Substitutions in a minibinder against a Streptomyces carbohydrate-binding module protein

The target was the glycosyl hydrolase family 98 putative carbohydrate-binding module domain-containing protein from Streptomyces.

Target sequence: MGIRDSPVPEPTPTPTPTPPPKPPPPADYQLNRLEYDLLDRDGKKDEPTVRIGESSWMWQREQVRIDGKTYSHGITVNSLSRVTIDLNRACTAYDALAGVDQLTLGNRSVRFSVLGDGAQLWESPMVRRNQPPVPVHVPLNGVETLQLVVQPRGPMGAAALADWANSEITCR

Starting binder sequence: MDPEEEQRIIDEYHKLTDDYEALSEKEKKEKLKEFKKRVKELKKKYGKYPLLFLIFSQTKIYIEILEQ

Here is the predicted structure of the unmutated complex.
């Protein structure tokens, strides 16, 4: 009567290993929609943020105009400027169209450059008002801090406005 | 603002500044006072349009550079 009740313990199922954490999904961040860092926030930021204390004024726009053409988003900065962005995640590329904003008075020339962790990664030729923007594509693998730099050429260049148009950061 | 009206205003500012910049250095010196007057007139004419704060700020910087 007890033979059917003589249970061989079933083998204990091997616990399924905990899968490794998934990486965050890929994301694109438009520069015109980045948030500024907040000095008294303790929460971790897992997205690119603008470092307020290390950045020149910028105008985050839903349209910019370069050489008579309208671009769907971007930032406008002074011709002598720096924008410092903490990436806060693994990013792979910065993409933009760099040009002199149509609002610029006079015929001004500026140079754009992109720095990663203090090292220059990319530099434009001199760019003038009424020229097409220069395409920007900069790999960012391993970069923690992105800096967008504009410098005027010549004594009248300080009156220029510059655009990083259609500017986006691609992150993994 | 109407994009066509905005462009007309921008064109008016561009013409004023481009015409002045095309002058010789001697002519720029002689005409600086009149140039500043015309910029002030444009600022008065279009001063109510918020987009143009950047143009007005850049105009001020431009004049300050010219006066060095």
């Amino acid at each position: 009567m007890g033979i059917r009740d003589s249970p061989v313990p079933e083998p204990t199922p091997t616990p399924t290993p905990t899968p490794p954490p998934k990486p965050p999904p890929p994301a694109d961040y438009q520069l015109n929609r980045l948030e500024y860092d907040l000095l008294d926030r303790d929460g971790k930021k897992d997205e690119p943020t603008v470092r307020i204390g290390e950045s020149s004024w910028m105008w985050q726009r839903e349209q910019v105009r370069i050489d008579g053409k309208t671009y769907s988003h971007g930032i406008t900065v002074n011709s002598l400027s720096r924008v410092t962005i903490d990436l806060n995640r693994a990013c792979t590329a910065y993409d933009a169209l760099a040009g002199v904003d149509q609002l610029t008075l006079g015929n001004r020339s500026v140079r754009f450059s992109v720095l990663g962790d203090g090292a220059q990664l990319w530099e434009s030729p001199m760019v003038r008002r009424n020229q097409p923007p220069v395409p920007v594509h900069v790999p960012l693998n391993g970069v923690e801090t992105l800096q967008l730099v504009v410098q005027p050429r010549g004594p009248m260049g300080a009156a220029a406005l510059a655009d990083w148009a259609n500017s986006e950061i691609t992150c993994r | 603002m109407d994009p066509e009206e905005e462009q007309r205003i921008i064109d008016e500012y561009h013409k004023l500044t481009d015409d002045y910049e095309a002058l010789s250095e001697k002519e720029k010196k002689e005409k600086l006072k009149e140039f500043k007057k015309r910029v002030k007139e444009l600022k008065k004419k279009y001063g109510k349009y918020p987009l143009l704060f950047l143009i007005f700020s850049q105009t001020k910087i431009y004049i300050e550079i010219l006066e060095q």

All structures and binding outcomes here came from computational prediction rather than measurement.

The first trial, p.Gln7Phe/p.Leu54Phe, likely disfavored complex formation relative to the starting design, which remained the baseline. The substitutions put aromatic rings on binder helices 1 and 3. Neither design could be placed reliably on the target, so contacts offered no explanation.

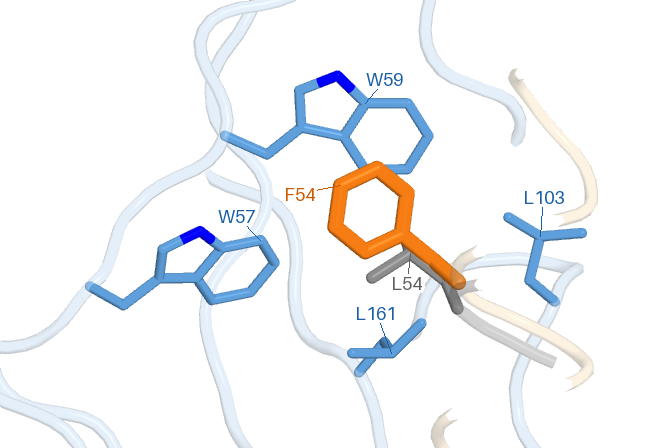
The p.Leu54Phe site, with the old side chain in gray, the new one in orange, and target Trp57, Trp59, Leu103 and Leu161 in blue. Throughout, dashed lines are the polar contacts of just the one model drawn; the text counts only contacts that most of the models share.

The pair p.His14Asn/p.Ile61Leu seemed to hurt predicted binding and was not kept. It shortened a polar side chain on helix 1 and moved the branch point of a hydrophobic one on helix 3. The binder's placement remained uncertain, and neither substitution could be singled out.

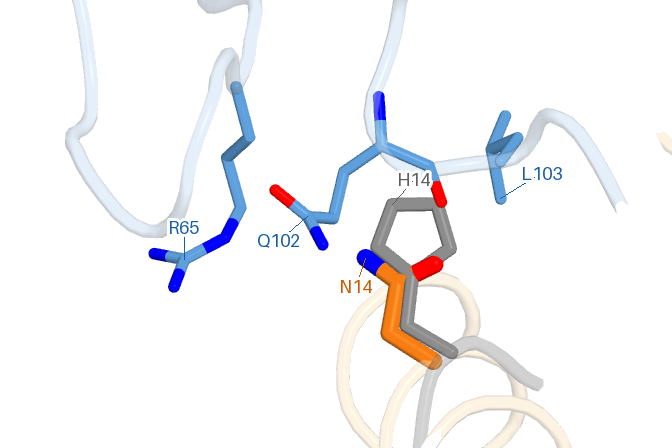
The p.His14Asn site with target Arg65, Gln102 and Leu103, the old binder overlaid on the new pose.

With p.Glu21Ser in place, predicted binding fell, and the baseline stood. A long acidic side chain on helix 1 became a short neutral one, again without a dependable structure to interpret.

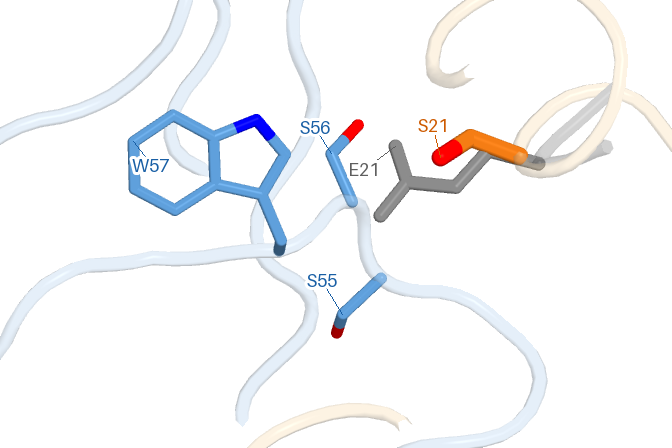
The p.Glu21Ser site with target Ser55, Ser56 and Trp57, the old binder overlaid on the new pose.

With p.Thr17Phe/p.Leu66Phe, the binder's modelled hold on the target tightened greatly, and this design became the baseline. The complex now had a credible arrangement, in which binder Phe17 on helix 1 lay against target Leu105 and binder Phe66 on helix 3 met target Met156. Large rings plausibly suited these hydrophobic partners, although the trial did not separate their contributions.

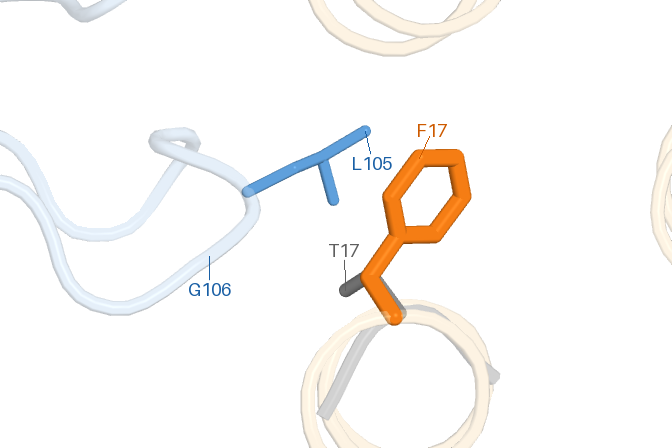
The p.Thr17Phe site with target Leu105 and Gly106.

The substitution p.Tyr13Leu likely favored complex formation and was carried forward. On helix 1, the tyrosine had rested against target Leu105, which the leucine only grazed. Elsewhere, binder Leu51 gained contact with target Leu103. The smaller side chain may have let the binder settle better against the loop carrying both target leucines.

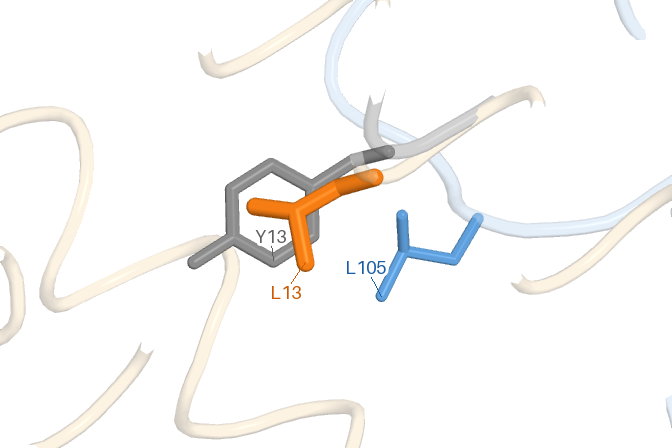
The p.Tyr13Leu site with target Leu105.

On helix 3, p.Gln58Met seemed to hurt predicted binding and was dropped. The glutamine had hydrogen-bonded to the backbone of target Leu103 and Leu105 while fitting among Thr104, Leu105, Ala159 and Leu161. Methionine retained only the Leu161 contact. Although similar in length, it lacked the amide, which suggested that this site needed a side chain able to form hydrogen bonds.

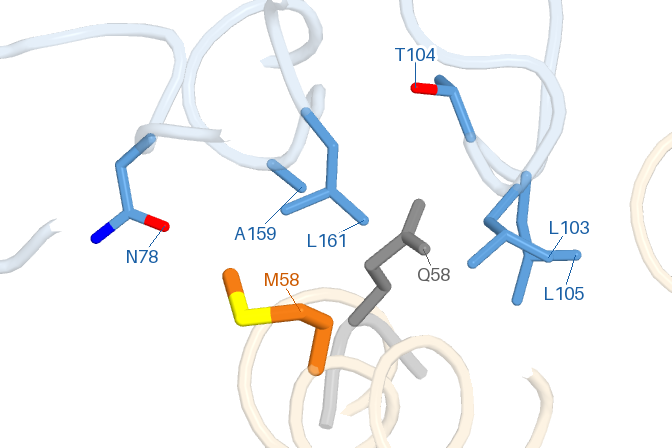
The p.Gln58Met site with target Leu103, Thr104, Leu105, Ala159 and Leu161.

With p.Lys48Asp/p.Tyr62Phe in place, computed binding fell sharply, leaving the baseline as it was. Binder position 48, in a loop, made no consistent target contact with either charge. Binder Tyr62, on helix 3, had touched target Leu105, Arg108, Met156 and Ala159, and had hydrogen-bonded to Arg108 and the Ala160 backbone. Phenylalanine lay against target Leu105, Gly106 and Arg108 without those bonds. This pointed to position 62, though an effect of the charge reversal could not be excluded.

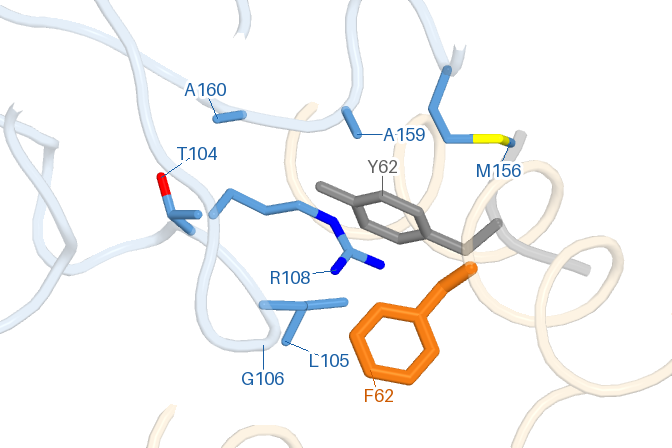
The p.Tyr62Phe site in the paired variant, with target Leu105, Gly106, Arg108, Met156 and Ala160.

With p.Tyr62Phe alone, the predicted hold on the target loosened greatly, so removing the hydroxyl was enough for a large loss. The ring still met target Leu105 and Ala159, but the hydrogen bonds and the packing against Arg108 and Met156 disappeared. Binder Gln58 also lost contact with target Ala159, while binder Ile61 reached target Ala158. The hydroxyl may have helped position the ring in this baseline, which kept its tyrosine.

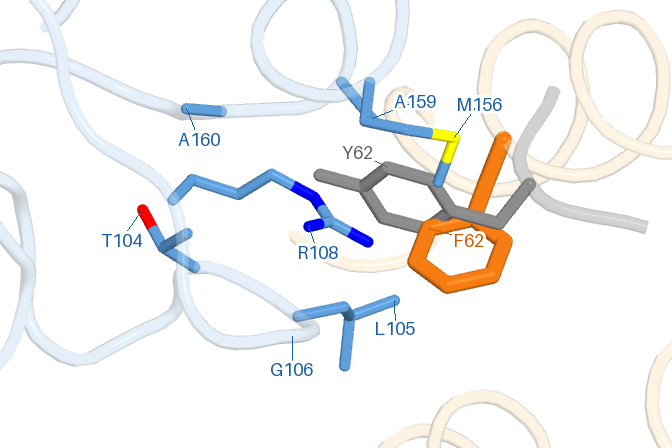
The lone p.Tyr62Phe substitution with target Leu105, Arg108, Met156, Ala159 and Ala160.

The helix 1 pair p.His14Leu/p.Glu21Asn likely disfavored complex formation strongly and was discarded. Binder His14 had hydrogen-bonded to the backbone of target Gln102 and Thr104 and leaned on Arg129, while binder Glu21 had formed a salt bridge with target Arg108. The variant could not be placed with confidence. Leucine had no polar side-chain group and asparagine no charge, so either substitution could have been responsible.

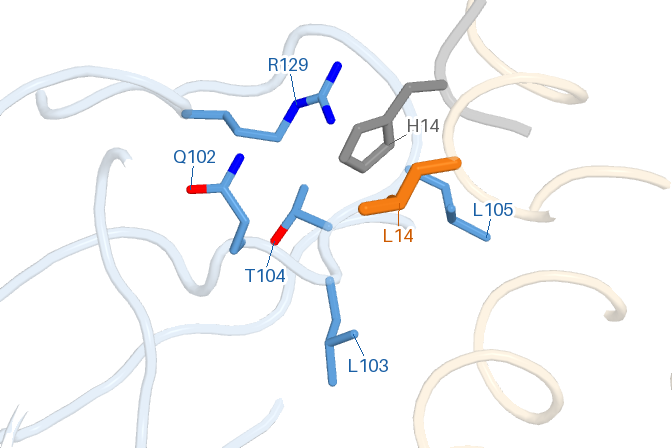
The p.His14Leu site with target Gln102, Thr104 and Arg129.

The substitution p.Gln58Arg seemed not to matter for predicted binding, and glutamine stayed. Arginine gave up the backbone bonds to target Leu103 and Leu105, but hydrogen-bonded to target Asn78 and still touched Ala159 and Leu161. Binder Tyr62 lost contact with target Leu105. Taken with the methionine result, this suggested that hydrogen bonding from position 58 mattered more than the particular partner.

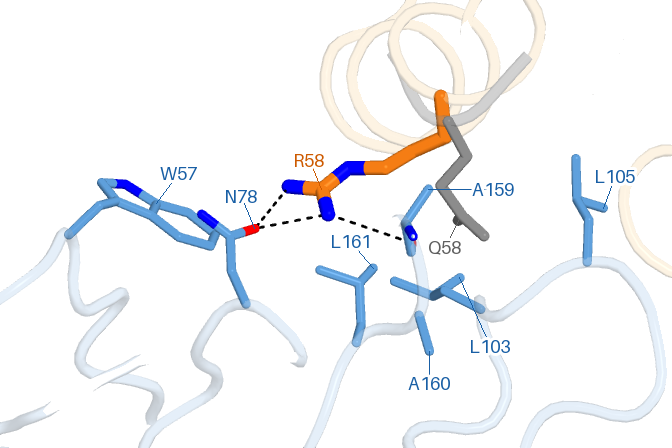
The p.Gln58Arg site with target Asn78, Leu103, Leu105, Ala159 and Leu161.

With p.Ile65Met in place on helix 3, expected binding fell, and isoleucine was retained. Isoleucine had contacted target Met156, and methionine reached Pro155 as well. However, binder Tyr62, about a helical turn away, lost its hydrogen bond to the target Ala160 backbone. The extra reach may have come at the cost of disturbing that neighbor.

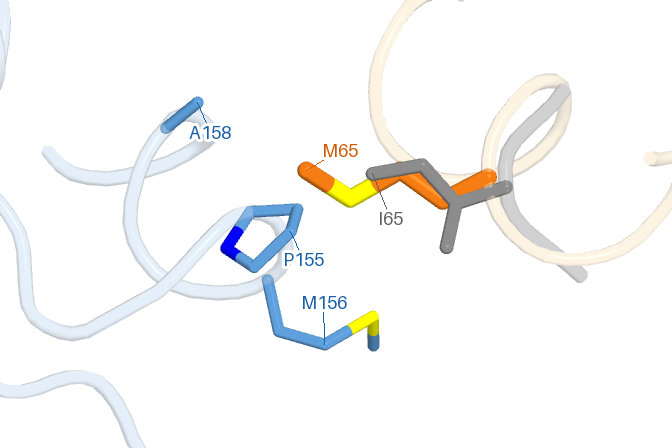
The p.Ile65Met site with target Pro155, Met156 and Ala158.

With p.Thr59Phe, the modelled hold tightened greatly, giving a new baseline. The threonine on helix 3 had only brushed target Leu105, whereas phenylalanine packed against it. Binder His14, Phe17 and Leu54 gained contacts with target Leu105, Gly106 and Arg61, respectively. In exchange, binder His14 lost its bond to the target Gln102 backbone, binder Asp18 its salt bridge to target Arg129, and binder Leu51 its contact with target Trp59. Fuller burial of Leu105 probably outweighed those losses.

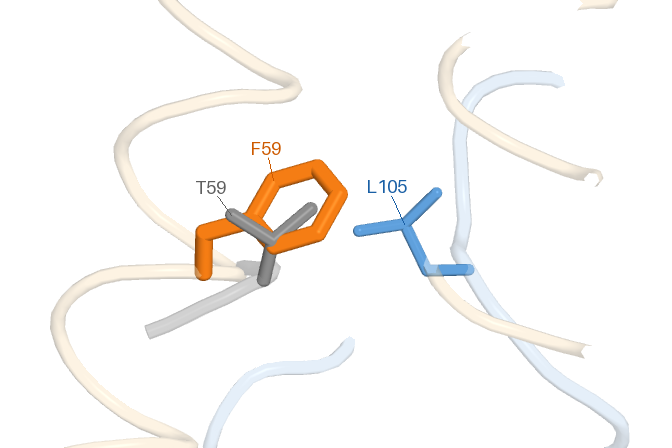
The p.Thr59Phe site with target Leu105.

Repeated on this baseline, p.Tyr62Phe likely disfavored complex formation strongly and was not adopted. Here the tyrosine had contacted only target Met156, while phenylalanine also met Leu105, Arg108 and Ala159. The bonds to target Gln102 and Arg129 lost in the previous trial returned, but binder His14 left target Leu105, and binder Leu54 left target Arg61 and Leu103. Because the tyrosine showed no hydrogen bond to the target in this baseline, its own contacts did not explain the loss.

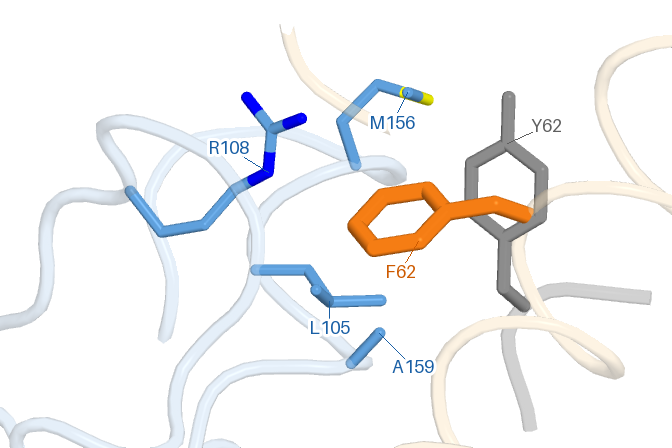
The p.Tyr62Phe site with target Leu105, Arg108, Met156 and Ala159.

On helix 1, p.His14Arg seemed to make little difference to computed binding, and histidine was kept. Both residues hydrogen-bonded to the target Thr104 backbone and touched Leu105. Arginine added a bond to the target Gln102 backbone, but placed a positive charge near target Arg129, to which histidine had hydrogen-bonded. The gain and the repulsion may have roughly cancelled.

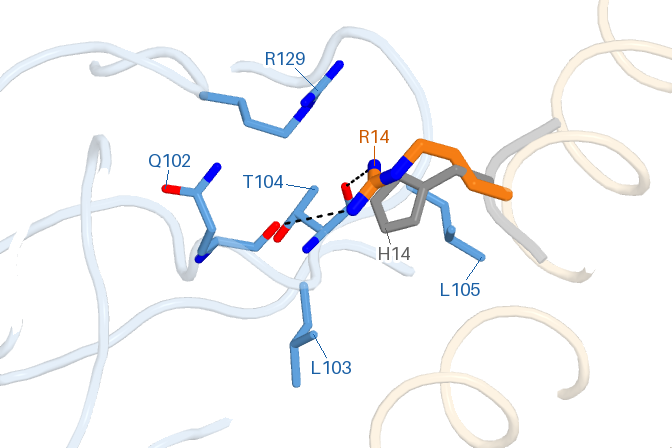
The p.His14Arg site with target Gln102, Thr104, Leu105 and Arg129.

With p.Glu21Asn in place, predicted binding fell steeply, and glutamate stayed. The salt bridge to target Arg108 vanished, and the shorter, neutral asparagine found no lasting partner. Binder Leu54, Ser57 and Ile61 also lost contact with target Arg61, Trp59 and Asn78, respectively. New contacts from binder Gln7 and His14 did not compensate. The charge pair therefore appeared important, and its removal might also have accounted for the earlier p.His14Leu/p.Glu21Asn result.

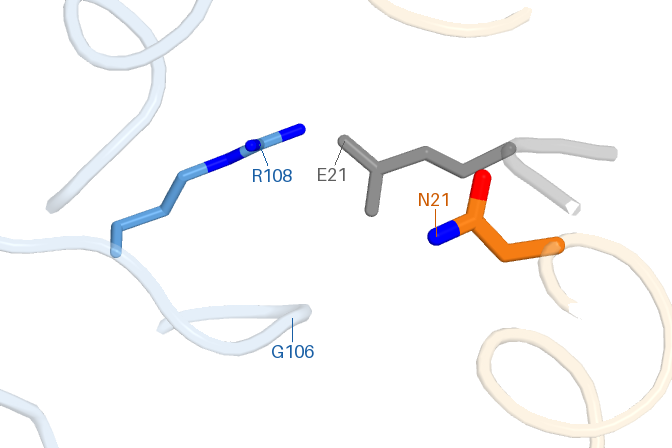
The p.Glu21Asn site with target Gly106 and Arg108.

With p.Phe17Val/p.Tyr62Trp, the computed hold loosened greatly, and the pair was rejected. Valine still touched target Leu105 but no longer reached Gly106. Tryptophan added target Arg108 and Ala159 to the existing Met156 contact. Despite some gains elsewhere, binder Leu54, Ser57 and Gln58 lost contact with target Arg61, Trp59 and Thr104, respectively. Too little bulk at position 17, too much at 62, or both could have been the cause.

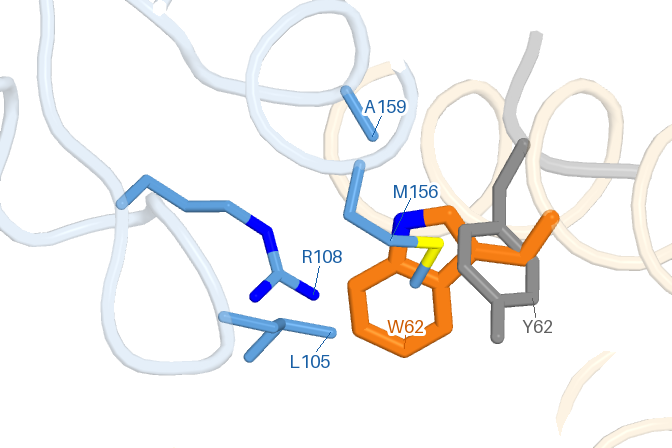
The p.Tyr62Trp site with target Leu105, Arg108, Met156 and Ala159.

The best design overall carried p.Tyr13Leu/p.Thr17Phe/p.Thr59Phe/p.Leu66Phe. Its interface was modelled with confidence, and its predicted binding was far better than that of the start.

Final binder sequence: MDPEEEQRIIDELHKLFDDYEALSEKEKKEKLKEFKKRVKELKKKYGKYPLLFLIFSQFKIYIEIFEQ

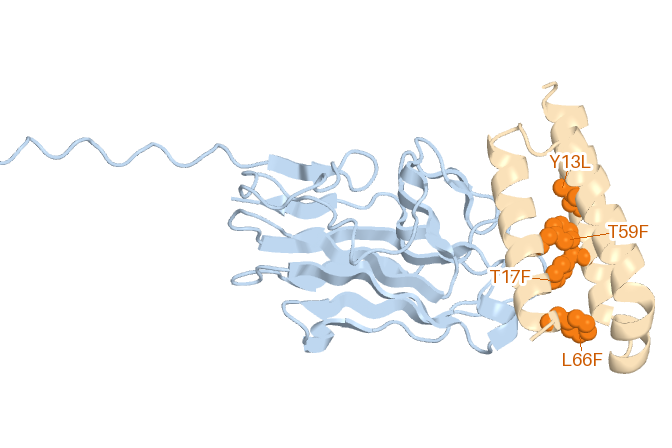
The whole final complex, with the target in pale blue, the binder in pale orange and the side chains that differ from the start as orange spheres.

The predictions favored a binder that surrounded target Leu103 and Leu105 with hydrophobic side chains. Binder Phe17, Ile55 and Phe59 covered Leu105, with the clearest evidence for Phe59, and binder Ile10, Leu51, Leu54 and Ile55 covered Leu103. Binder Phe53, Leu54 and Ser57 lay against target Trp59, while binder Tyr62 and Ile65 met target Met156. Leucine was preferred to tyrosine at binder position 13. Binder Phe66 was never tested alone and was not among the final contacts.

The predictions also favored specific polar groups on the binder: glutamate at 21 opposite target Arg108, tyrosine at 62, glutamine or arginine at 58, and histidine or arginine at 14 beside the target Thr104 backbone. They argued against short neutral residues at 21, phenylalanine at 62, and methionine at 58 or 65, even where the replacement touched more of the target.